User: The target is a Centromere protein J C-terminal domain-containing protein, possibly just one domain of it, and the binder is an 81-residue minibinder.

Target sequence: MPWPTINVNVDPVALITLIQTLGATVNVDSSTTLPDGSVIDADRTLIKRPDGIIQYEDGRVEYPDGRIIWPDNTVEYPDGRIVWEDGTEQMPDGSIKHPDGLAYDAEGNLVSE

Starting binder: QSLKEKKSKLKTVLTTVKSLMNQVTSQFENFKKEFEETRKKAKGEGAEEEAKKVMKKAIRTYSRAWFFLKTIAEIAIALLA

The two are predicted to dock like this:
């Protein structure tokens, strides 16, 4: 079955003009360096800022301390702790604490209310 | 002088980004139309699985193009606004 494909062949002259007008540089590895020192990778999946923050195409933001913040405001900590926007927290050992006071240990047993 | 030059450059960059984003969006909309026509005709074992793969790849391609252009616009605003 001849399925269609998407082709992102935008106007190449406009793209080159855009890069030149902004003062960006296309590197040998096909990454793009912007005038503030930020670098967009060759596959266009992330931008690494000069302060060490990495912004991903899926909306995740990775900080130099190892935290990852998702578009829904879920925070992943480098030690494995996860905190959701509603206040639900999962500790590195797998234990869970809900904002209503319910807590479960790493084995899934209810331990508080 | 420098402020006038920055504002003119920003306007040019954002206008160009908008034009390129419209091109990317049009290409995705055209893809979706052709995809739906093909999906209506697709029969047989594995057709639904293949359709999912095709759409997933198209969404990824569209998403990366959009990310590139959006990021350029954001940096331009930060530097030139």
């Amino acid at each position: 079955m001849p399925w269609p494909t998407i082709n992102v062949n935008v106007d190449p002259v406009a793209l080159i003009t855009l890069i030149q007008t902004l003062g960006a540089t296309v590197n040998v590895d096909s990454s793009t360096t912007l005038p503030d020192g930020s670098v967009i990778d060759a596959d266009r999946t992330l931008i690494k800022r000069p302060d060490g923050i990495i912004q991903y195409e899926d909306g995740r933001v990775e900080y130099p301390d190892g935290r990852i913040i998702w578009p829904d405001n879920t925070v992943e900590y480098p030690d494995g702790r996860i905190v959701w926007e509603d206040g639900t927290e999962q500790m590195p050992d797998g234990s869970i604490k809900h904002p209503d006071g319910l807590a479960y240990d790493a084995e899934g047993n209810l331990v508080s209310e | 002088q420098s402020l006038k030059e920055k504002k003119s450059k920003l306007k040019t960059v954002l206008t160009t980004v908008k034009s390129l984003m419209n091109q990317v969006t049009s290409q995705f909309e055209n893809f979706k139309k052709e995809f739906e026509e093909t999906r209506k005709k697709a029969k047989g074992e594995g057709a639904e699985e293949e359709a999912k793969k095709v759409m997933k790849k198209a969404i990824r391609t569209y998403s990366r193009a959009w990310f590139f252009l959006k990021t350029i616009a954001e940096i331009a605003i930060a530097l030139l606004a």

What does the site look like?

Expert: The binder's two helices meet the target's extended N-terminal segment (M1 to D11), a helix bearing A14, L15, L18 and T21, and a patch of strands and loops including L34, I40, R44, I47 and E57. All structures and binding effects here are computed estimates that only experiments could confirm.

User: Do the binder mutations V to L at position 24 and F to V at position 68 leave binding intact?

Expert: No, they are predicted to impair it severely. Originally, binder V24 only grazes target V8 and V10, while binder F68 rests on target I40 and R44. The variant has no reliable pose. Valine may be too short to replace the ring, though either mutation could be responsible.

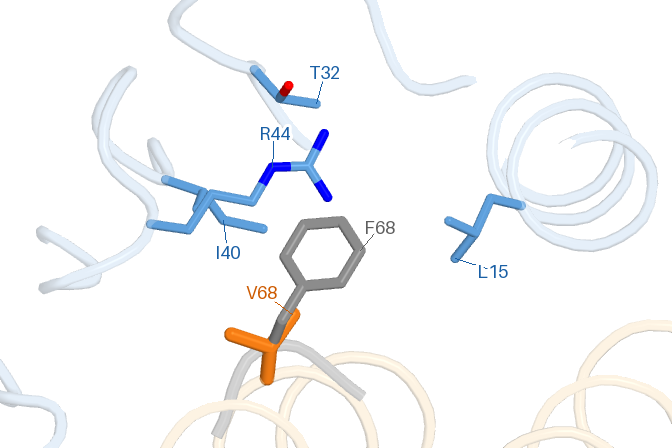
F to V at position 68 near target L15, T32, I40 and R44, with the old side chain gray, the new one orange and target residues blue. Dashes in these pictures mark polar contacts in a single prediction; the text goes by what most predictions agree on, which may be fewer bonds.

User: Would a variant with L to K at position 20, F to H at 35, K to M at 41 and A to G at 58 bind better or worse than the starting design?

Expert: Much worse, by prediction, with no dependable placement. Binder L20 normally sits against target V10, A14 and L15, a greasy spot that probably suits lysine poorly. The other three residues touch target W3, M1 and I6, respectively, and glycine could also loosen the second helix.

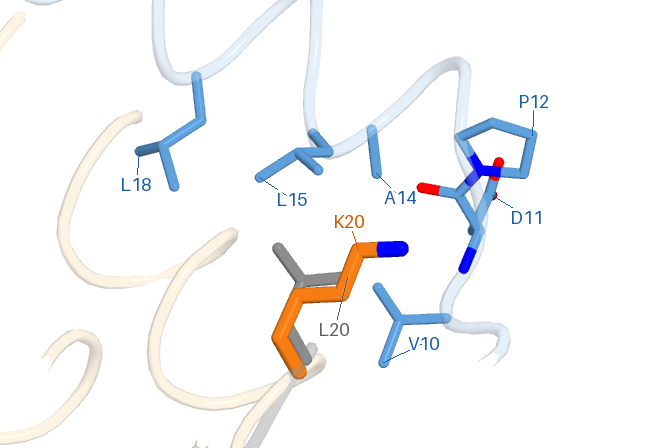
L to K at position 20, overlaid on the earlier design's pose, near target V10, A14, L15 and L18.

User: Would E to L at position 34 with A to E at 51 outcompete the starting design?

Expert: No, it is expected to lose badly. The positions still touch target P4 and W3, respectively, but binder Q23 loses its hydrogen bond to the target's D11 backbone and binder A65 leaves target V8. A charge beside the tryptophan may be the trouble.

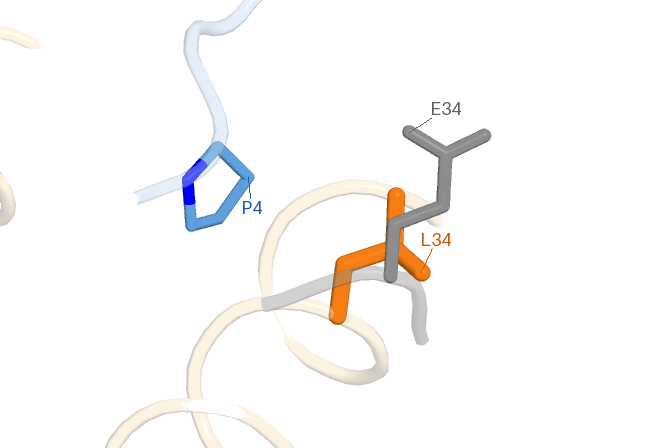
E to L at position 34 beside target P4.

User: Does binding survive A to Y at positions 42 and 58, R to Y at 64 and I to T at 72?

Expert: No, the predicted damage is heavy, and no trustworthy pose emerges. The two alanines lie against target W3 and I6, where tyrosines may not fit. Binder R64 normally meets target T45 and E57, and binder I72 meets target L18, so several areas change at once.

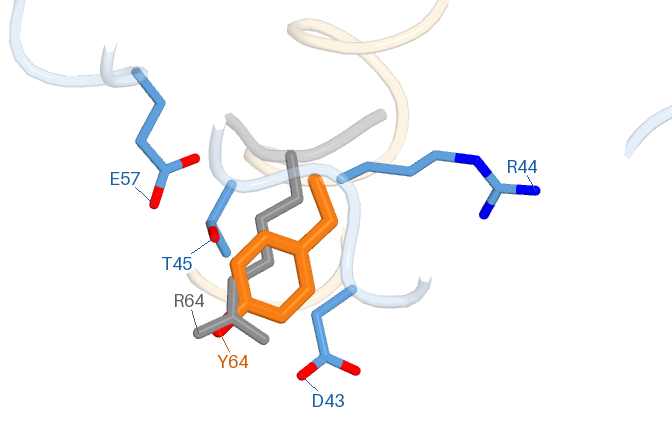
R to Y at position 64 near target D43, R44, T45 and E57.

User: Is F to Y at position 28 with F to L at 68 better or worse?

Expert: Far worse in the prediction, again without a settled pose. In the starting design, binder F28 touches target I6, and binder F68 covers target I40 and R44. Leucine keeps the greasiness but loses the flat ring, which may matter, although the added hydroxyl at 28 could also hurt.

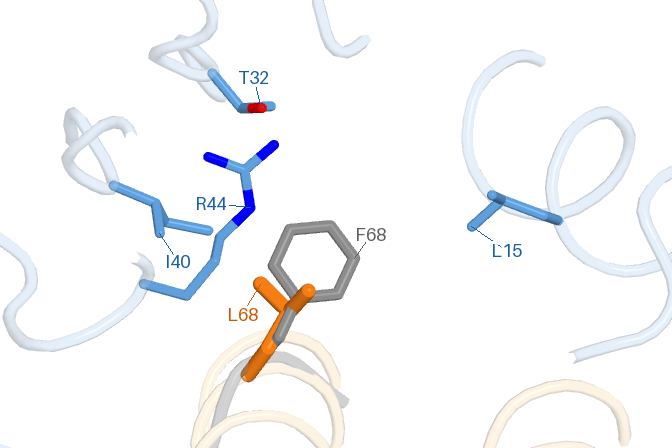
F to L at position 68 near target L15, T32, I40 and R44.

User: Would L to Y at position 20, Q to Y at 23, F to N at 67 and A to Q at 76 outcompete the starting design?

Expert: No, it is predicted to lose by a wide margin, and its placement is uncertain. Binder F67 spans target R44 through I47, Y56 and E57, a surface asparagine is unlikely to cover. The tyrosines also replace both residues lying on target V10, while binder A76 only brushes target L22.

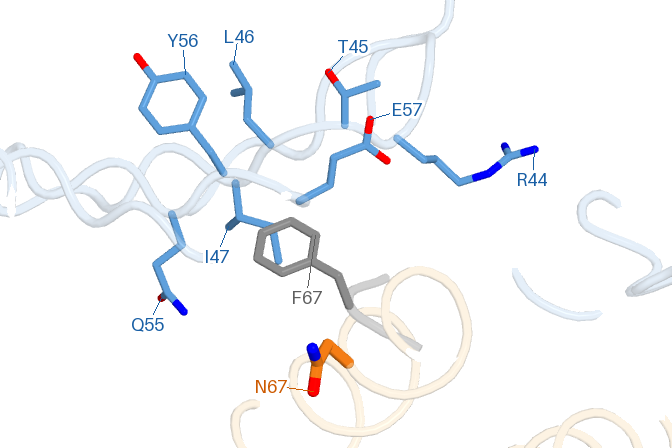
F to N at position 67 near target R44, I47, Y56 and E57.

User: Do R to I at position 39, R to N at 60, T to R at 71 and L to R at 79 preserve binding?

Expert: No, computed binding falls sharply, with no credible pose. Binder R39 normally touches target W3, and binder R60 forms a salt bridge with target E57. The new arginines put charge where the binder meets target I40, I47 and P35, plausibly a poor match for those nonpolar residues.

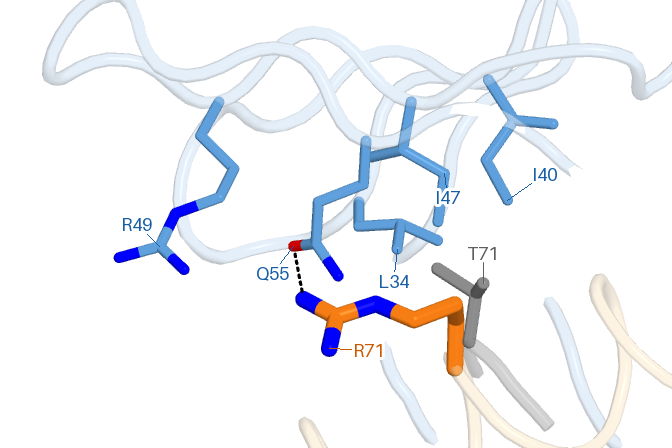
T to R at position 71 near target L34, I40, I47, R49 and Q55.

User: Would Q to K at position 23 with R to Y at 64 bind better or worse?

Expert: Considerably worse, as modelled. Binder position 23 moves its hydrogen bond from the target's D11 backbone to that of N9. Binder Y64 bonds to the target's R44 backbone and still touches E57, but binder T16 and L20 both leave target A14. A new hydrogen bond need not mean a better interface.

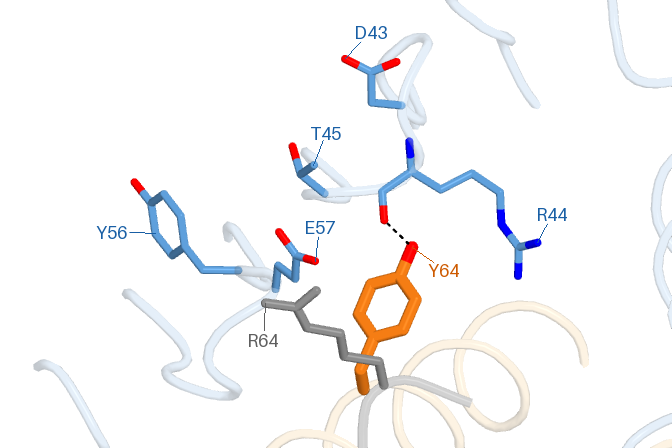
R to Y at position 64 near target R44, T45, Y56 and E57.

User: Could V to M at position 17 with A to L at 65 outcompete the starting design?

Expert: No, it would plausibly lose. The larger side chains keep the same target partners, L18 and V8, while binder T16 loses target L18. The extra bulk finds nothing new and may push the surfaces apart.

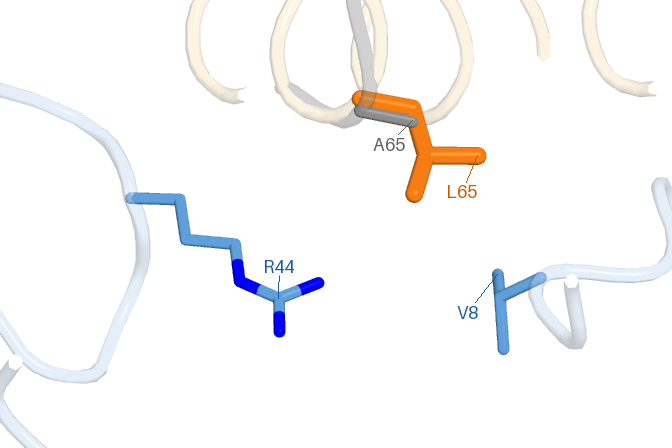
A to L at position 65 near target V8 and R44.

User: Do Q to N at position 27 and I to L at 72 leave binding intact?

Expert: Yes, and they are predicted to improve it. Binder Q27 bonds to the target's backbone at N9, whereas the shorter N27 bonds at both N7 and N9. Binder L72 keeps target L18 and adds L22, which binder V13 now reaches too. Either closer fit could explain the gain. This variant becomes the current lead and the base for further mutations.

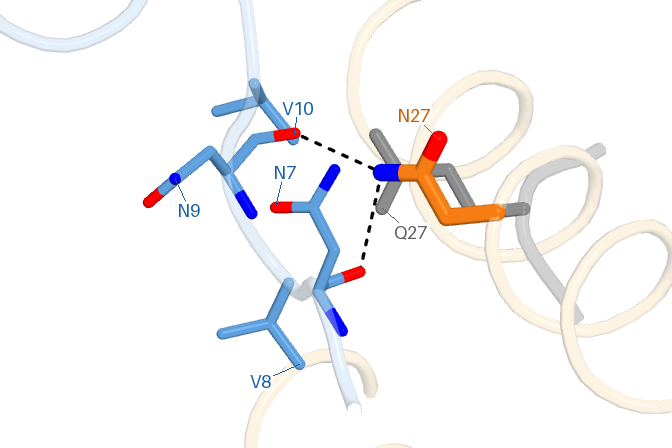
Q to N at position 27 beside target N7, V8, N9 and V10.

User: Would V to L at position 54 with L to H at 79 bind better or worse than the current lead?

Expert: Much worse, according to the prediction. Binder L54 adds target I6 to its contact with W3, and binder H79 stays on target P35. Elsewhere, contacts with target M1, R44 and T45 slip. Crowding at 54 is possible, but the contacts do not clearly explain so large a drop.

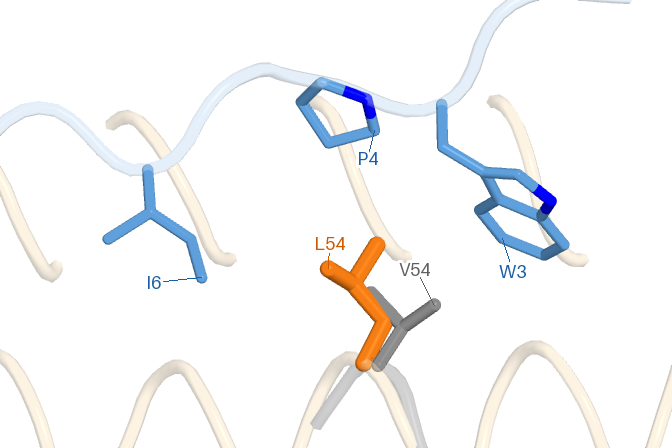
V to L at position 54 near target W3, P4 and I6.

User: Would Y to F at position 62 with F to R at 67 outcompete the current lead?

Expert: No, it is expected to fall far behind. In the current lead, binder Y62 lies along target I6 to V8 and bonds to the N7 backbone. Phenylalanine loses that bond and the I6 contact. Binder R67 abandons the broad patch under the old ring and merely skims target G59.

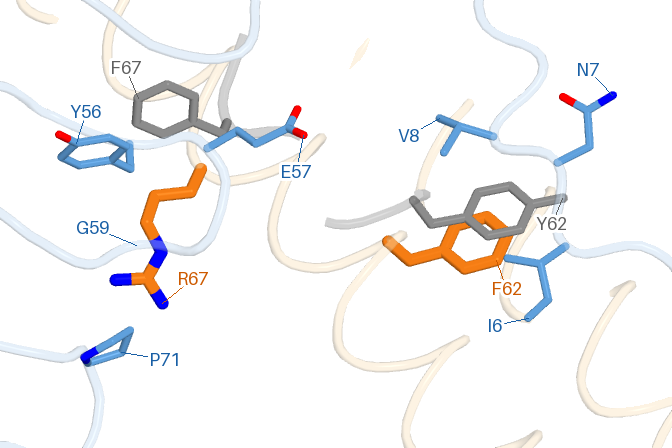
F to R at position 67 and Y to F at 62 near target I6, N7, V8, Y56, E57 and G59.

User: Does binding hold with F to R at position 67 and I to F at 75?

Expert: No, it is predicted to weaken. Binder R67 forms a salt bridge with target E57, and binder F75 extends from target L34 to P35 and D36. These additions apparently cannot repay the loss of the ring's broad packing at 67.

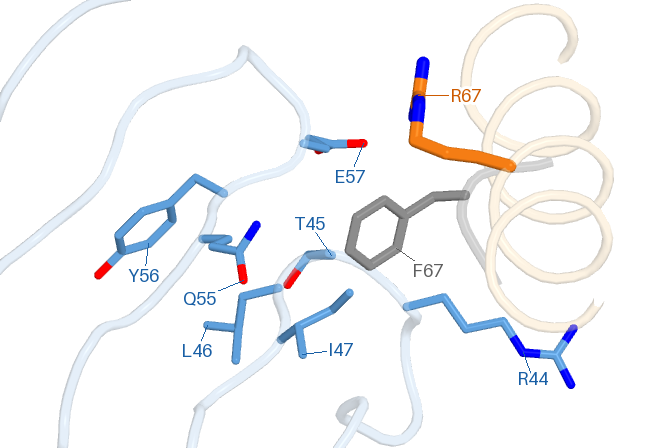
F to R at position 67 near target R44, T45, L46, Y56 and E57.

User: Is I to S at position 75 with L to F at 80 better or worse?

Expert: Better, by prediction, and this variant becomes the current lead. Binder S75 still touches target L34. Position 80, previously without a steady contact, now lightly meets target T21 and L22, and binder L79 gains L22. A smaller residue at 75 may let the helix end settle, though other contacts are lost and neither mutation is tested alone.

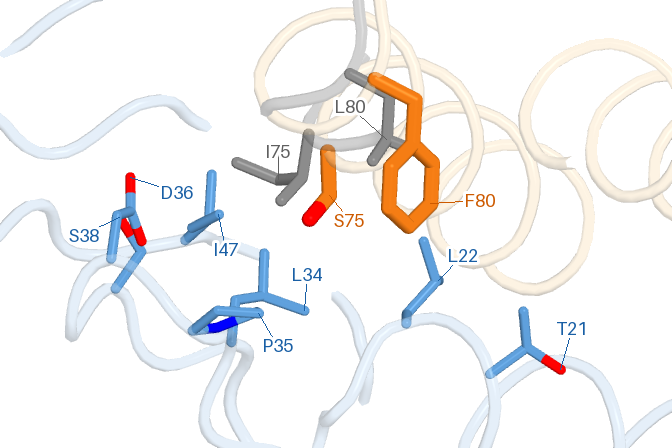
I to S at position 75 and L to F at 80 near target T21, L22, L34 and P35.

User: Would R to Y at position 64 with S back to I at 75 outcompete the current lead?

Expert: No, the predicted loss is large. Binder Y64 trades the arginine's salt bridge with target E57 for a bond to the target's R44 backbone and packing on Y56 and E57. Binder I75 regains target D36, but binder N27 loses its bond to target N9. Each variant with Y64 has fared badly, suggesting the ring fits poorly, though it never appears alone.

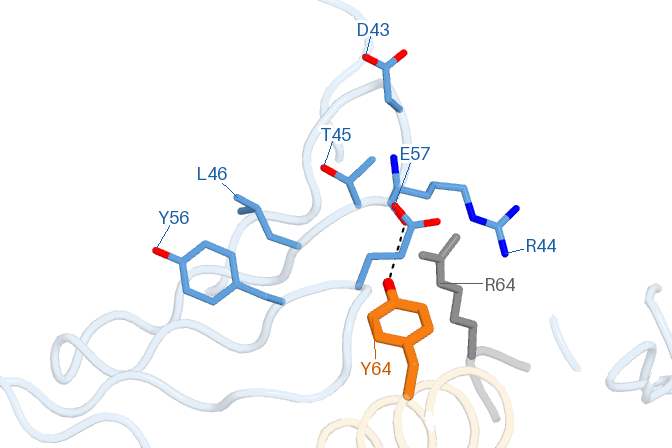
R to Y at position 64 near target R44, T45, Y56 and E57.

User: Do F to V at position 35 and A to L at 42 leave binding intact?

Expert: Yes, predicted binding is essentially untouched, and the current lead stays. Both positions still meet target W3, and binder V35 also reaches target P4. This area seems to accept different nonpolar shapes, or the two size changes offset each other.

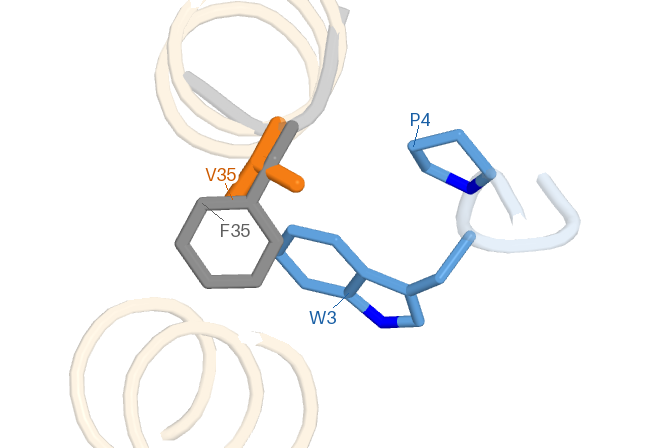
F to V at position 35 beside target W3 and P4.

User: Would V to I at position 24, A to W at 58, Y to H at 62 and F to M at 68 bind better or worse?

Expert: Far worse, as computed. Binder I24 now rests on target V10, and binder W58 stays on target I6. However, binder H62 loses the bond to target N7 and hardly reaches V8, while binder M68 keeps target I40 and R44 but loses T32. The two original aromatics probably fit better, though the bulky tryptophan may share the blame.

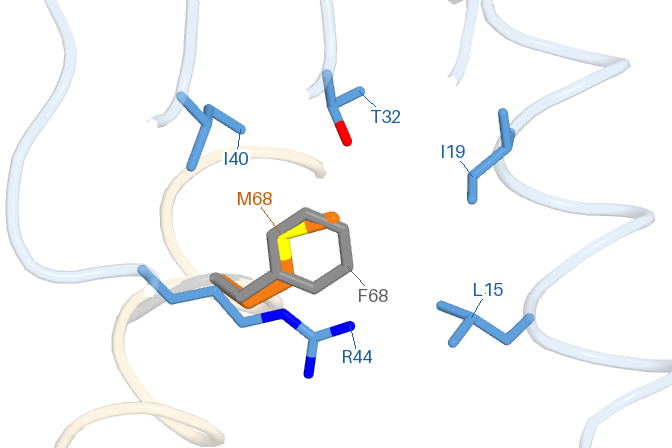
F to M at position 68 near target L15, T32, I40 and R44.

User: Would E to M at position 50, T to E at 61, R to L at 64 and L to H at 79 outcompete the current lead?

Expert: Yes, plausibly it would, and all four carry forward. Binder M50 keeps its packing on target W3 without the former hydrogen bond, and binder E61 stays on target I6. Binder L64 gives up the salt bridge but touches target T45 and E57, while binder H79 keeps target P35 and loses L22. Elsewhere, binder V13, T16 and F28 regain target L22, L18 and I6, although binder N27 loses its bond to N9. Better nonpolar packing may outweigh the lost polar bonds. H79 also appears in an earlier losing variant, so no single mutation earns the credit.

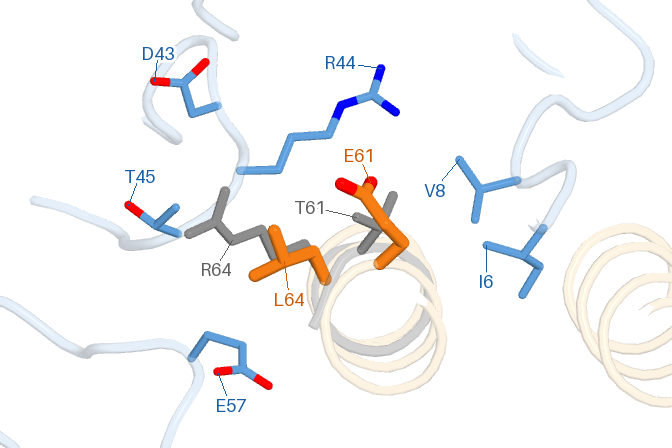
R to L at position 64 and T to E at 61 near target I6, V8, R44, T45 and E57.

User: Which design is best overall?

Expert: That variant, which carries N27, M50, E61, L64, L72, S75, H79 and F80. It is predicted to bind far better than the starting design, with a confidently modelled interface.

Final binder: QSLKEKKSKLKTVLTTVKSLMNQVTSNFENFKKEFEETRKKAKGEGAEEMAKKVMKKAIREYSLAWFFLKTLAESAIAHFA

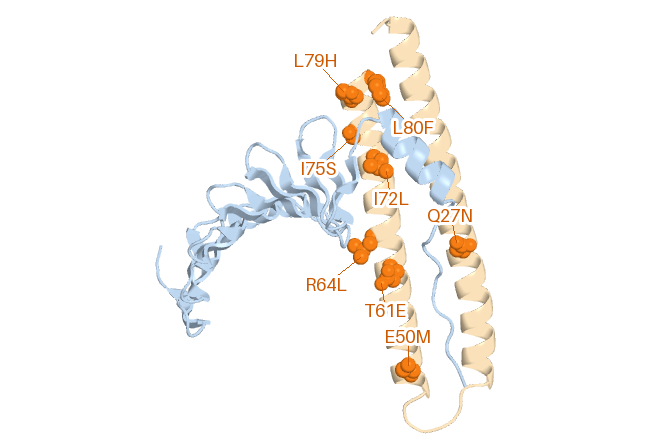
The whole final complex, with the target pale blue, the binder pale orange and side chains that differ from the start as orange spheres.

User: What does this target want from a binder?

Expert: The predictions favor broad, mostly nonpolar coverage, though mutations always come in groups, so individual roles are inferred. On the strand patch, they favor phenylalanines at binder 67 and 68, covering target I40, R44 through I47, Y56 and E57, with R60 pairing with target E57. On the target's helix, they favor aliphatic residues at binder 13, 17, 20 and 72.

Along the target's N-terminal segment, they favor nonpolar side chains around W3, tyrosine at binder 62, alanines at 58 and 65, and amides at 23 and 27 that bond to exposed backbone. Leucine at 64 and serine at 75, alongside phenylalanine at 80, belong to favored combinations.

They argue against replacing the rings at binder 62, 67 or 68, putting charge at 20, 51 or 71, enlarging 58 or 65, or placing tyrosine at 64. An added hydrogen bond or salt bridge seems a poor trade when it costs established packing.